Engineer: The target is a PepSY domain-containing protein: MKKIMMMACALALIGAPVMAQNRNCAPRDAVVERLQSKYAEAVHARGLAANGTMLEVWGSNESGSWTVTITTPQGLTCLVASGQSFEDVEPEPIVNEGDPT

The starting binder is a nanobody, numbered sequentially along its chain rather than by an antibody scheme: QVKLQQSGGGLVQPGGSLRLSCAASESSIRRYDAGWYRQAPGNQRELVATIDPLGRTKYADSVKGRFTISRDNAKNTVYLQMNNLEPGDTAVYYCNLEPLFKSPGEDNYWGQGTQVTVSS

Predicted complex (target, then binder):
């Protein structure tokens, strides 16, 4: 015998009711699949907030579509904003005005 | 399960306008991409327009500037406003709801189809 390792994740329901989620969120892989397959979008920018939340800007230069996502430290990715007319902006050099001569 | 009921088609002269409606029941549309597709006899079904839950739209080149997709989440309804209709717009139009993130066994939902005929 046997311990069949049942990955019964008995999701112990955490006993308090959770407020109904009004956002469109999923594990990051599912969101990435949607953005890549439906919109051909790729990550153009990424930032990590102090609270561990990651913000990403997804875009397509070909179609002009874009999406902003946030990902929690637990890996849940939510759609925050979306639109059209995406433009990749190249950084401009910083001009040093203070050159003494 | 979502059930979709379409309305608003018909016969119209070139240059005319129609508004198609697609009302959902038994589930909110908030978690779905919405879209309109069309199929003329002998052709493949083609995308006309889509709108995501945040309001981002996408249009086929052949309808840009003439058609407008919209959604009213409170009324659980998707619309297609079609202006300046041309004979080439003649087709059966289908609304579609696609889950943003598919669950196993979950698929797209389709309306029953609405005939639009633009007579010259």
């Amino acid at each position: 015998m046997k311990k069949i390792m049942m990955m019964a994740c008995a999701l112990a329901l955490i006993g308090a009711p959770v407020m109904a989620q009004n956002r469109n969120c999923a594990p990051r892989d599912a969101v990435v699949e949607r953005l890549q397959s439906k919109y051909a979008e790729a990550v153009h920018a990424r930032g990590l907030a102090a609270n561990g939340t990651m913000l990403e800007v997804w875009g397509s230069n070909e179609s002009g579509s874009w999406t902003v996502t946030i990902t929690t430290p637990q890996g849940l990715t939510c759609l925050v904003a979306s639109g059209q007319s995406f433009e990749d902006v190249e950084p401009e050099p910083i001009v040093n005005e203070g050159d003494p001569t | 399960q979502v059930k979709l009921q379409q309305s608003g088609g018909g016969l119209v002269q070139p240059g005319g306008s129609l508004r198609l409606s697609c009302a959902a029941s038994e589930s909110s549309i908030r978690r779905y991409d919405a879209g309109w597709y069309r199929q003329a006899p002998g052709n493949q079904r083609e995308l006309v327009a889509t709108i995501d839950p945040l309001g981002r739209t996408k249009y086929a080149d052949s309808v840009k500037g003439r058609f407008t997709i919209s959604r009213d989440n409170a009324k659980n309804t998707v619309y297609l406003q079609m202006n300046n209709l041309e004979p080439g717009d003649t087709a059966v139009y289908y609304c579609n709801l696609e889950p943003l993130f598919k669950s196993p066994g979950e698929d797209n939902y389709w309306g029953q189809g609405t005939q639009v005929t633009v007579s010259s």

What does the site look like?

Analyst: On the target, it spans a helical stretch carrying Ala30, Val31, Arg34, Lys38 and Tyr39, strand segments at Cys25–Ala26, Ser65–Thr67 and Leu79–Gly83, and loop residues including Asn24, Glu41 and Gln84. All structures and binding effects here are computed, not measured.

Engineer: The starting nanobody is our baseline, and any variant that beats it takes its place. True or false: F101L with P104S would outperform it.

Analyst: False, it is predicted to underperform badly. In CDR3, the binder's Phe101 rests against the target's Asn24, Cys25, Ala26, Ala30, Val31, Arg34 and Leu79, while Pro104 has no consistent partner. The variant finds no reliable binding position. Losing the ring is a plausible cause, but this round cannot separate the mutations.

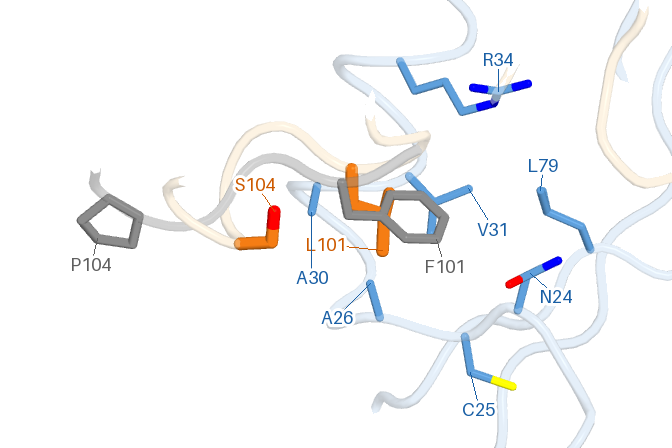
F101L and P104S near the target's Ala30, Val31, Arg34 and Leu79, with old side chains gray, new ones orange and target residues blue. Dashes in these pictures mark polar contacts in a single prediction; the text follows the consensus of the predictions, so the two can differ.

Engineer: What's the likely effect of T57D?

Analyst: Likely a gain in binding, so it enters the baseline. This CDR2 position hydrogen-bonds to the target's Gln84 through its own backbone, whether it holds threonine or aspartate. The contacts don't explain the gain.

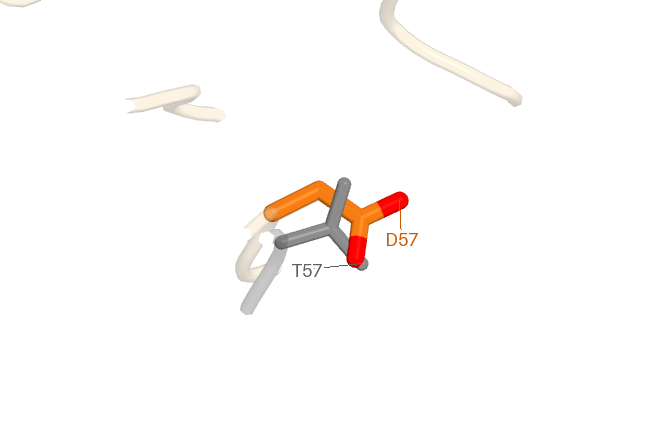
T57D, with no target residue close enough to be drawn.

Engineer: Assuming L54R were built, would it beat the new baseline?

Analyst: Probably not; it would fall far short. Leu54 in CDR2 lies against the target's strand from Leu79 to Ser82, and with arginine the complex can't be placed with confidence. That mostly nonpolar surface presumably offers little compensation for burying a charge.

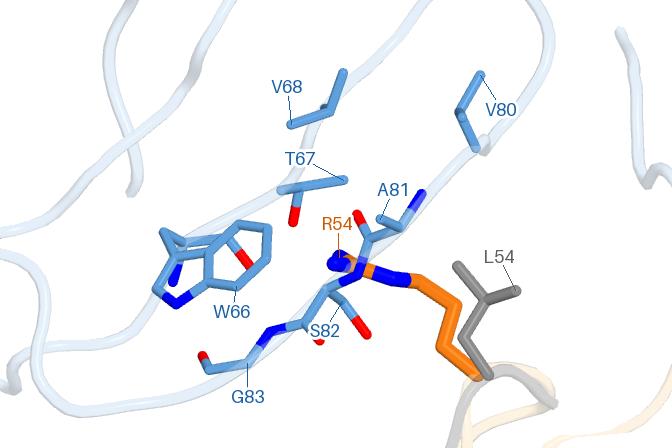
L54R beside the target's Val80, Ala81 and Ser82.

Engineer: True or false: R31T with D52E would outperform the baseline.

Analyst: False, the prediction is a large loss. Arg31 in CDR1 hydrogen-bonds to the target's Asn24, and Asp52 in CDR2 to its Ser82. The variant has no dependable docking. Threonine shortens one side chain and glutamate lengthens the other, so either could upset a hydrogen bond.

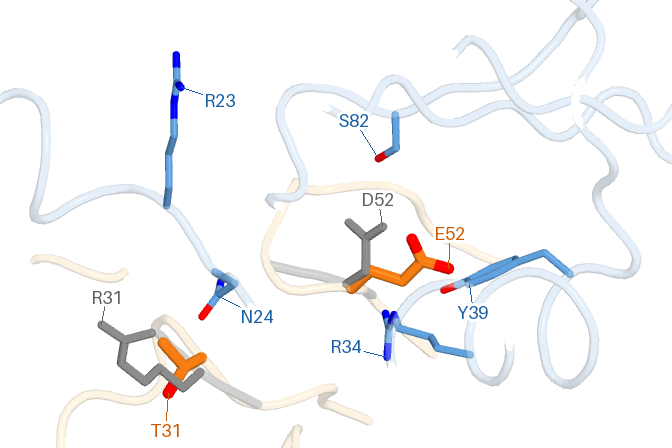
R31T and D52E with the target's Asn24, Arg34 and Ser82.

Engineer: What's the likely effect of F101L alone?

Analyst: Likely a large loss in binding. No convincing complex forms, so this mutation is enough to account for the first round's result. Leucine is still hydrophobic, but it probably cannot cover the target's Ala26, Ala30, Val31 and Leu79 as the broad, flat ring does.

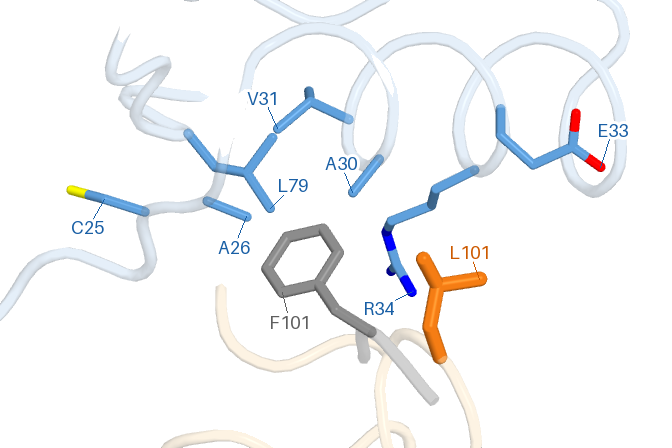
F101L among the target's Ala26, Ala30, Val31 and Leu79.

Engineer: Assuming L54K were built, would it beat the baseline?

Analyst: Probably not; it would trail by a wide margin. Leucine's fit against the target's Leu79 through Ser82 gives way to an uncertain placement. Lysine is slimmer than arginine yet fares similarly, suggesting that this patch dislikes a long, positively charged side chain.

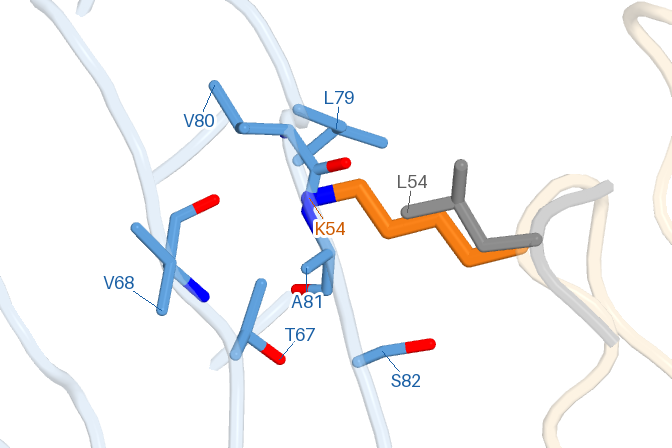
L54K near the target's Leu79, Val80, Ala81 and Ser82.

Engineer: True or false: R56Y would outperform the baseline.

Analyst: False, it is expected to bind far more weakly. Arg56 in CDR2 nestles against the target's Tyr39, Ser82, Gly83 and Gln84, forms a salt bridge with Glu41, and hydrogen-bonds to Thr67 and the Trp66 backbone. With tyrosine, no trustworthy arrangement emerges. A rigid, neutral ring presumably can't reproduce that polar network.

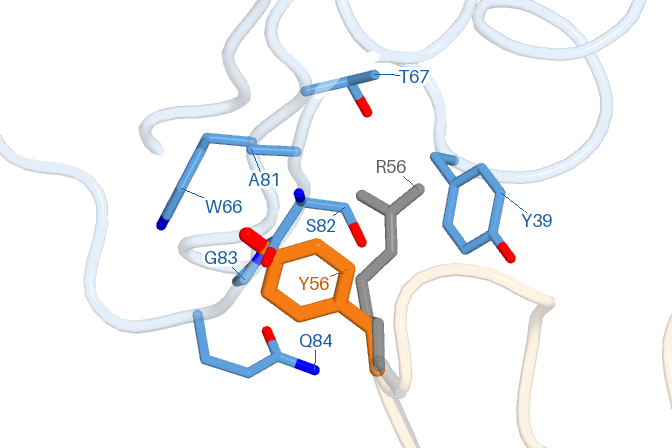
R56Y with the target's Tyr39, Trp66, Thr67 and Ser82.

Engineer: What's the likely effect of R56H?

Analyst: Likely a steep loss in binding. Histidine does dock, touching the target's Tyr39, Ser65, Ser82 and Gly83, but the Glu41 salt bridge and the bonds to Trp66 and Thr67 disappear. The binder's Asp52 gains a salt bridge with Arg34, and its Lys58 bonds to the Lys38 backbone, apparently without making up the difference. Occupying this pocket seems insufficient without reach and charge.

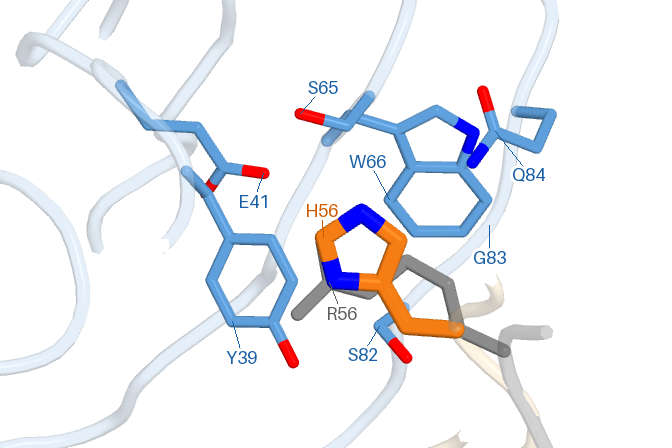
R56H beside the target's Tyr39, Glu41, Ser65 and Ser82.

Engineer: Assuming D52R were built, would it beat the baseline?

Analyst: Probably not; it would be much weaker. Aspartate hydrogen-bonds to the target's Ser82, whereas the arginine variant has no settled position. Arginine is much larger and brings positive charge near the target's Arg34 and Lys38, so crowding and repulsion are both plausible.

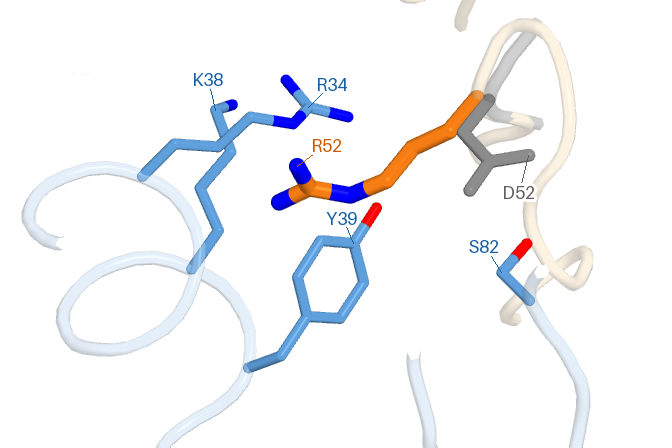
D52R near the target's Arg34, Lys38, Tyr39 and Ser82.

Engineer: True or false: R56N would outperform the baseline.

Analyst: False, a large drop is predicted, with no credible docking. Asparagine can donate hydrogen bonds, but it is uncharged and probably too short to replace arginine's links to the target's Glu41, Trp66 and Thr67.

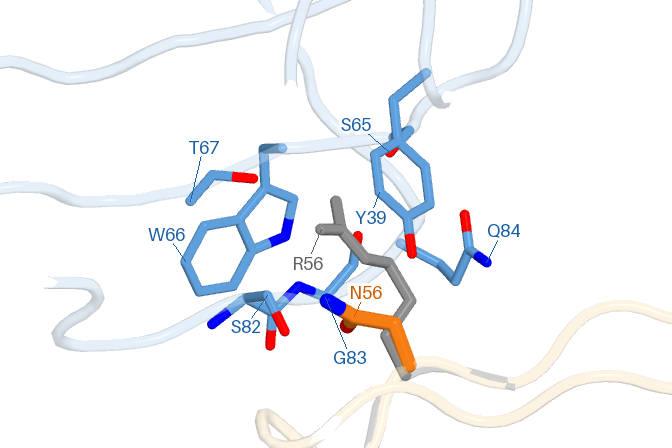
R56N with the target's Tyr39, Trp66, Thr67 and Gly83.

Engineer: What's the likely effect of R31N?

Analyst: Likely a loss in binding. Where arginine hydrogen-bonds to the target's Asn24, asparagine only grazes it. The shorter polar side chain seems to lack the reach.

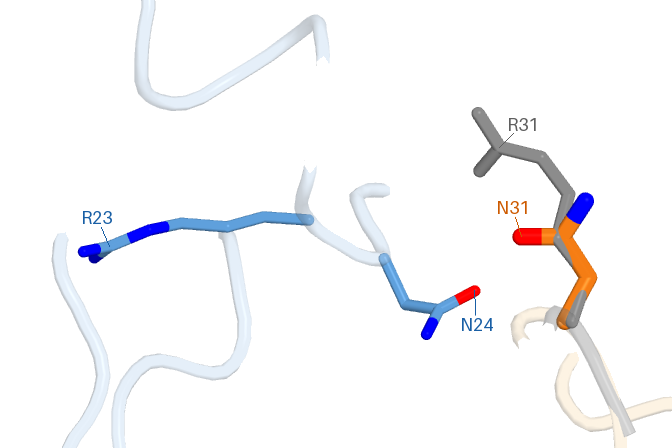
R31N beside the target's Arg23 and Asn24.

Engineer: Assuming L100W were built, would it beat the baseline?

Analyst: Probably not; it would fall short. Leu100 in CDR3 sits against the target's Asn24 and Arg34. Tryptophan keeps Arg34 and reaches Leu35, Tyr39 and Leu79, but leaves Asn24. The binder's Asp33, Arg56 and Glu98 also gain contacts, while Phe101 loses its contact with Arg34. The bulky ring may disturb its neighbour, so touching more of the target need not help.

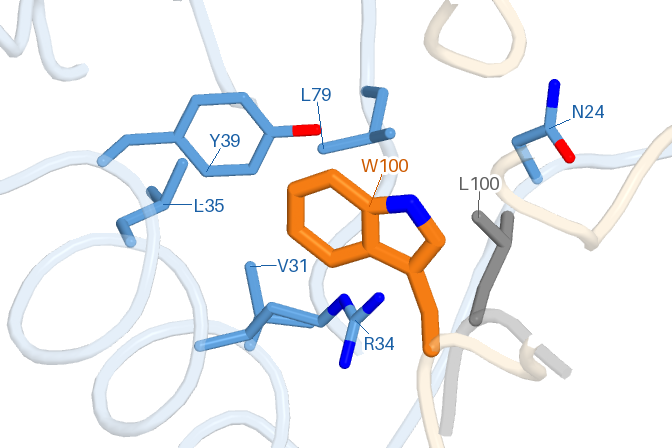
L100W among the target's Asn24, Arg34, Leu35, Tyr39 and Leu79.

Engineer: True or false: D33E would outperform the baseline.

Analyst: False, it is predicted to underperform. Asp33 in CDR1 forms salt bridges with the target's Arg34 and Lys38. Glutamate keeps Lys38 but trades Arg34 for a hydrogen bond to Tyr39. The binder's Glu98 and Leu100 make new bonds to Arg34 and Pro53 meets Asn24, yet Leu54 loses Val80 and Phe101 loses Ala30. The charge is unchanged, so the extra length probably shifts the fit.

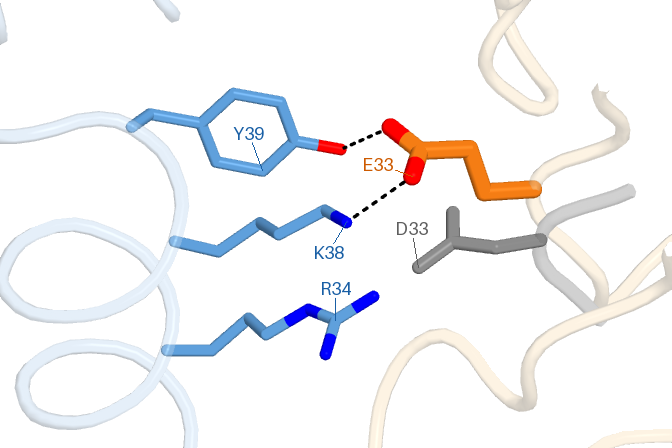
D33E with the target's Arg34, Lys38 and Tyr39.

Engineer: What's the likely effect of D52Y?

Analyst: Likely a large loss in binding. A complex held partly by aspartate's bond to the target's Ser82 becomes too uncertain to describe. Tyrosine and arginine are both bulky and both remove the negative charge, suggesting that this spot favors a small acid.

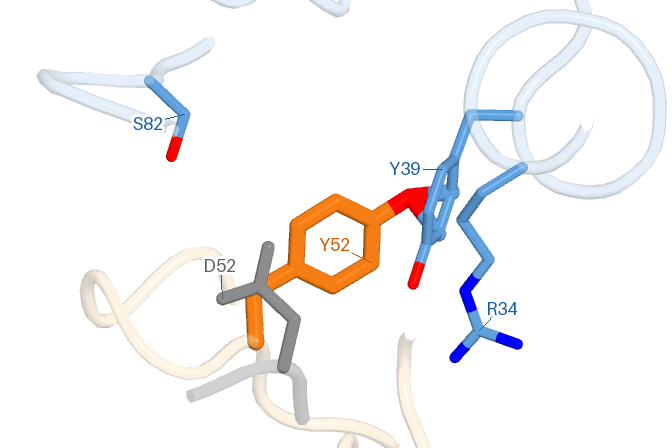
D52Y near the target's Arg34, Tyr39 and Ser82.

Engineer: Assuming R31I were built, would it beat the baseline?

Analyst: Probably not; it would lag far behind. Isoleucine's side chain cannot replace arginine's hydrogen bond to the target's Asn24, and the variant can't be positioned reliably. Polar asparagine does less harm, which suggests that a nonpolar group is especially unsuitable here.

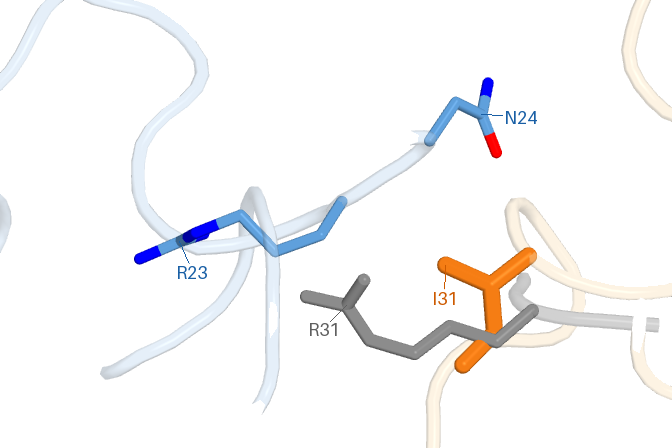
R31I next to the target's Arg23 and Asn24.

Engineer: True or false: P104E would outperform the baseline.

Analyst: True, it is predicted to bind better, and it joins T57D in the baseline. Proline has no lasting target contact, and glutamate merely brushes Cys25. However, the binder's Arg31 now bonds to the Cys25 backbone, the Leu100 backbone bonds to Arg34, and Lys102 leans on the target's Glu33. Removing proline's constraint may let CDR3 settle more closely.

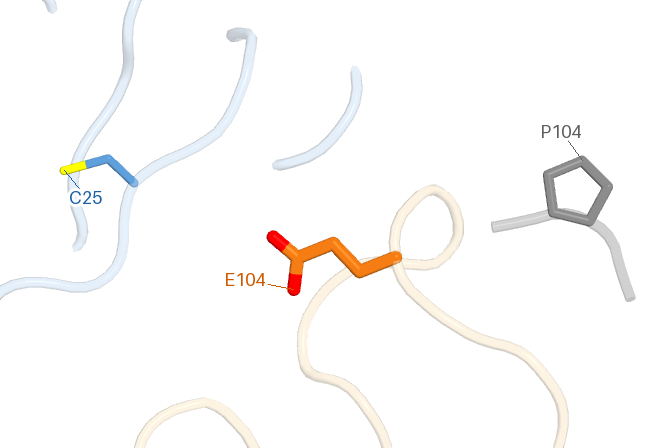
P104E beside the target's Cys25.

Engineer: What's the likely effect of R31L on this baseline?

Analyst: Likely a severe loss in binding. Arginine here hydrogen-bonds to the target's Asn24 and the Cys25 backbone. Leucine's side chain can do neither, and no clear binding arrangement results. As with isoleucine, a hydrocarbon appears mismatched to this polar edge.

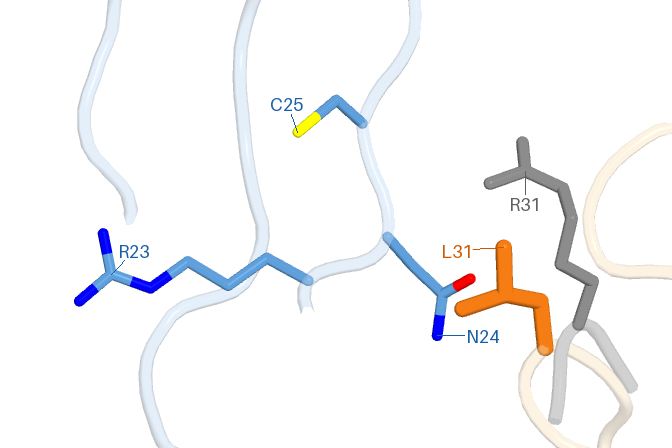
R31L near the target's Arg23, Asn24 and Cys25.

Engineer: Assuming R56K with S103T were built, would it beat the baseline?

Analyst: Most likely, yes, and both mutations carry forward. Lysine keeps arginine's packing, its salt bridge with the target's Glu41 and its bonds to Trp66 and Thr67, and adds a hydrogen bond to Ser65. In CDR3, Thr103 skims Ala30 just as serine does. The binder's Lys58 gains a bond to the Lys38 backbone, although Arg31 loses its bonds to Asn24 and Cys25, and Lys102 leaves Glu33. Lysine's length and charge appear to suit the pocket, but neither mutation can be credited alone.

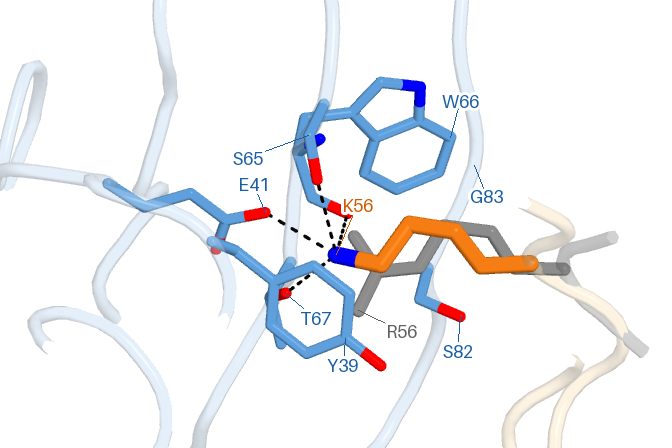
R56K with the target's Tyr39, Glu41, Ser65, Trp66 and Thr67.

Engineer: True or false: K56R with F101L would outperform that baseline.

Analyst: False, it is expected to be far weaker. Lys56's network around the target's Glu41 and Phe101's packing around Val31 give way to an unresolved complex. Arginine is compatible with earlier baselines, whereas F101L is damaging by itself, so leucine is the likelier cause.

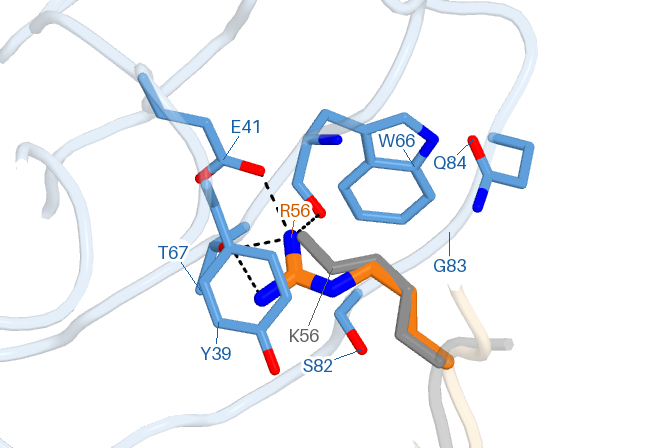
K56R beside the target's Tyr39, Glu41, Trp66 and Thr67.

Engineer: Which design is best overall?

Analyst: The one carrying R56K, T57D, S103T and P104E. It is predicted to bind far better than the start, with a confidently modelled interface: QVKLQQSGGGLVQPGGSLRLSCAASESSIRRYDAGWYRQAPGNQRELVATIDPLGKDKYADSVKGRFTISRDNAKNTVYLQMNNLEPGDTAVYYCNLEPLFKTEGEDNYWGQGTQVTVSS

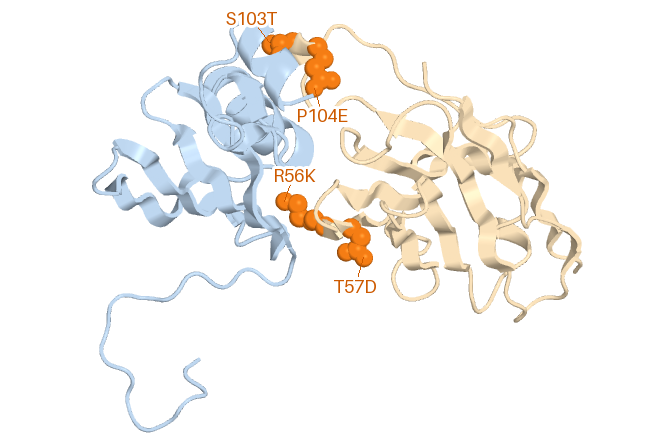
The whole final complex, with the target pale blue, the binder pale orange and side chains that differ from the start as orange spheres.

Engineer: So what does this target want from a binder?

Analyst: The predictions favor nonpolar packing flanked by well-placed charges. The binder's Phe101 supplies an aromatic ring for the surface around Ala26, Val31 and Leu79, Leu54 covers the Leu79–Ser82 strand, and Leu100 fits against Asn24 and Arg34. Position 56 needs a long, positive side chain for Glu41 and the nearby hydrogen-bond partners. Short acids suit position 33, facing Arg34 and Lys38, and position 52, facing Ser82, while Glu98 also pairs with Lys38.

They also favor keeping Arg31, though its hydrogen bonds are absent from the final model, and using Asp57 and Glu104, whose benefits may be indirect. They argue against leucine at 101, tryptophan at 100, positive charge at 54, neutral residues at 56, larger side chains at 33 or 52, and nonpolar ones at 31.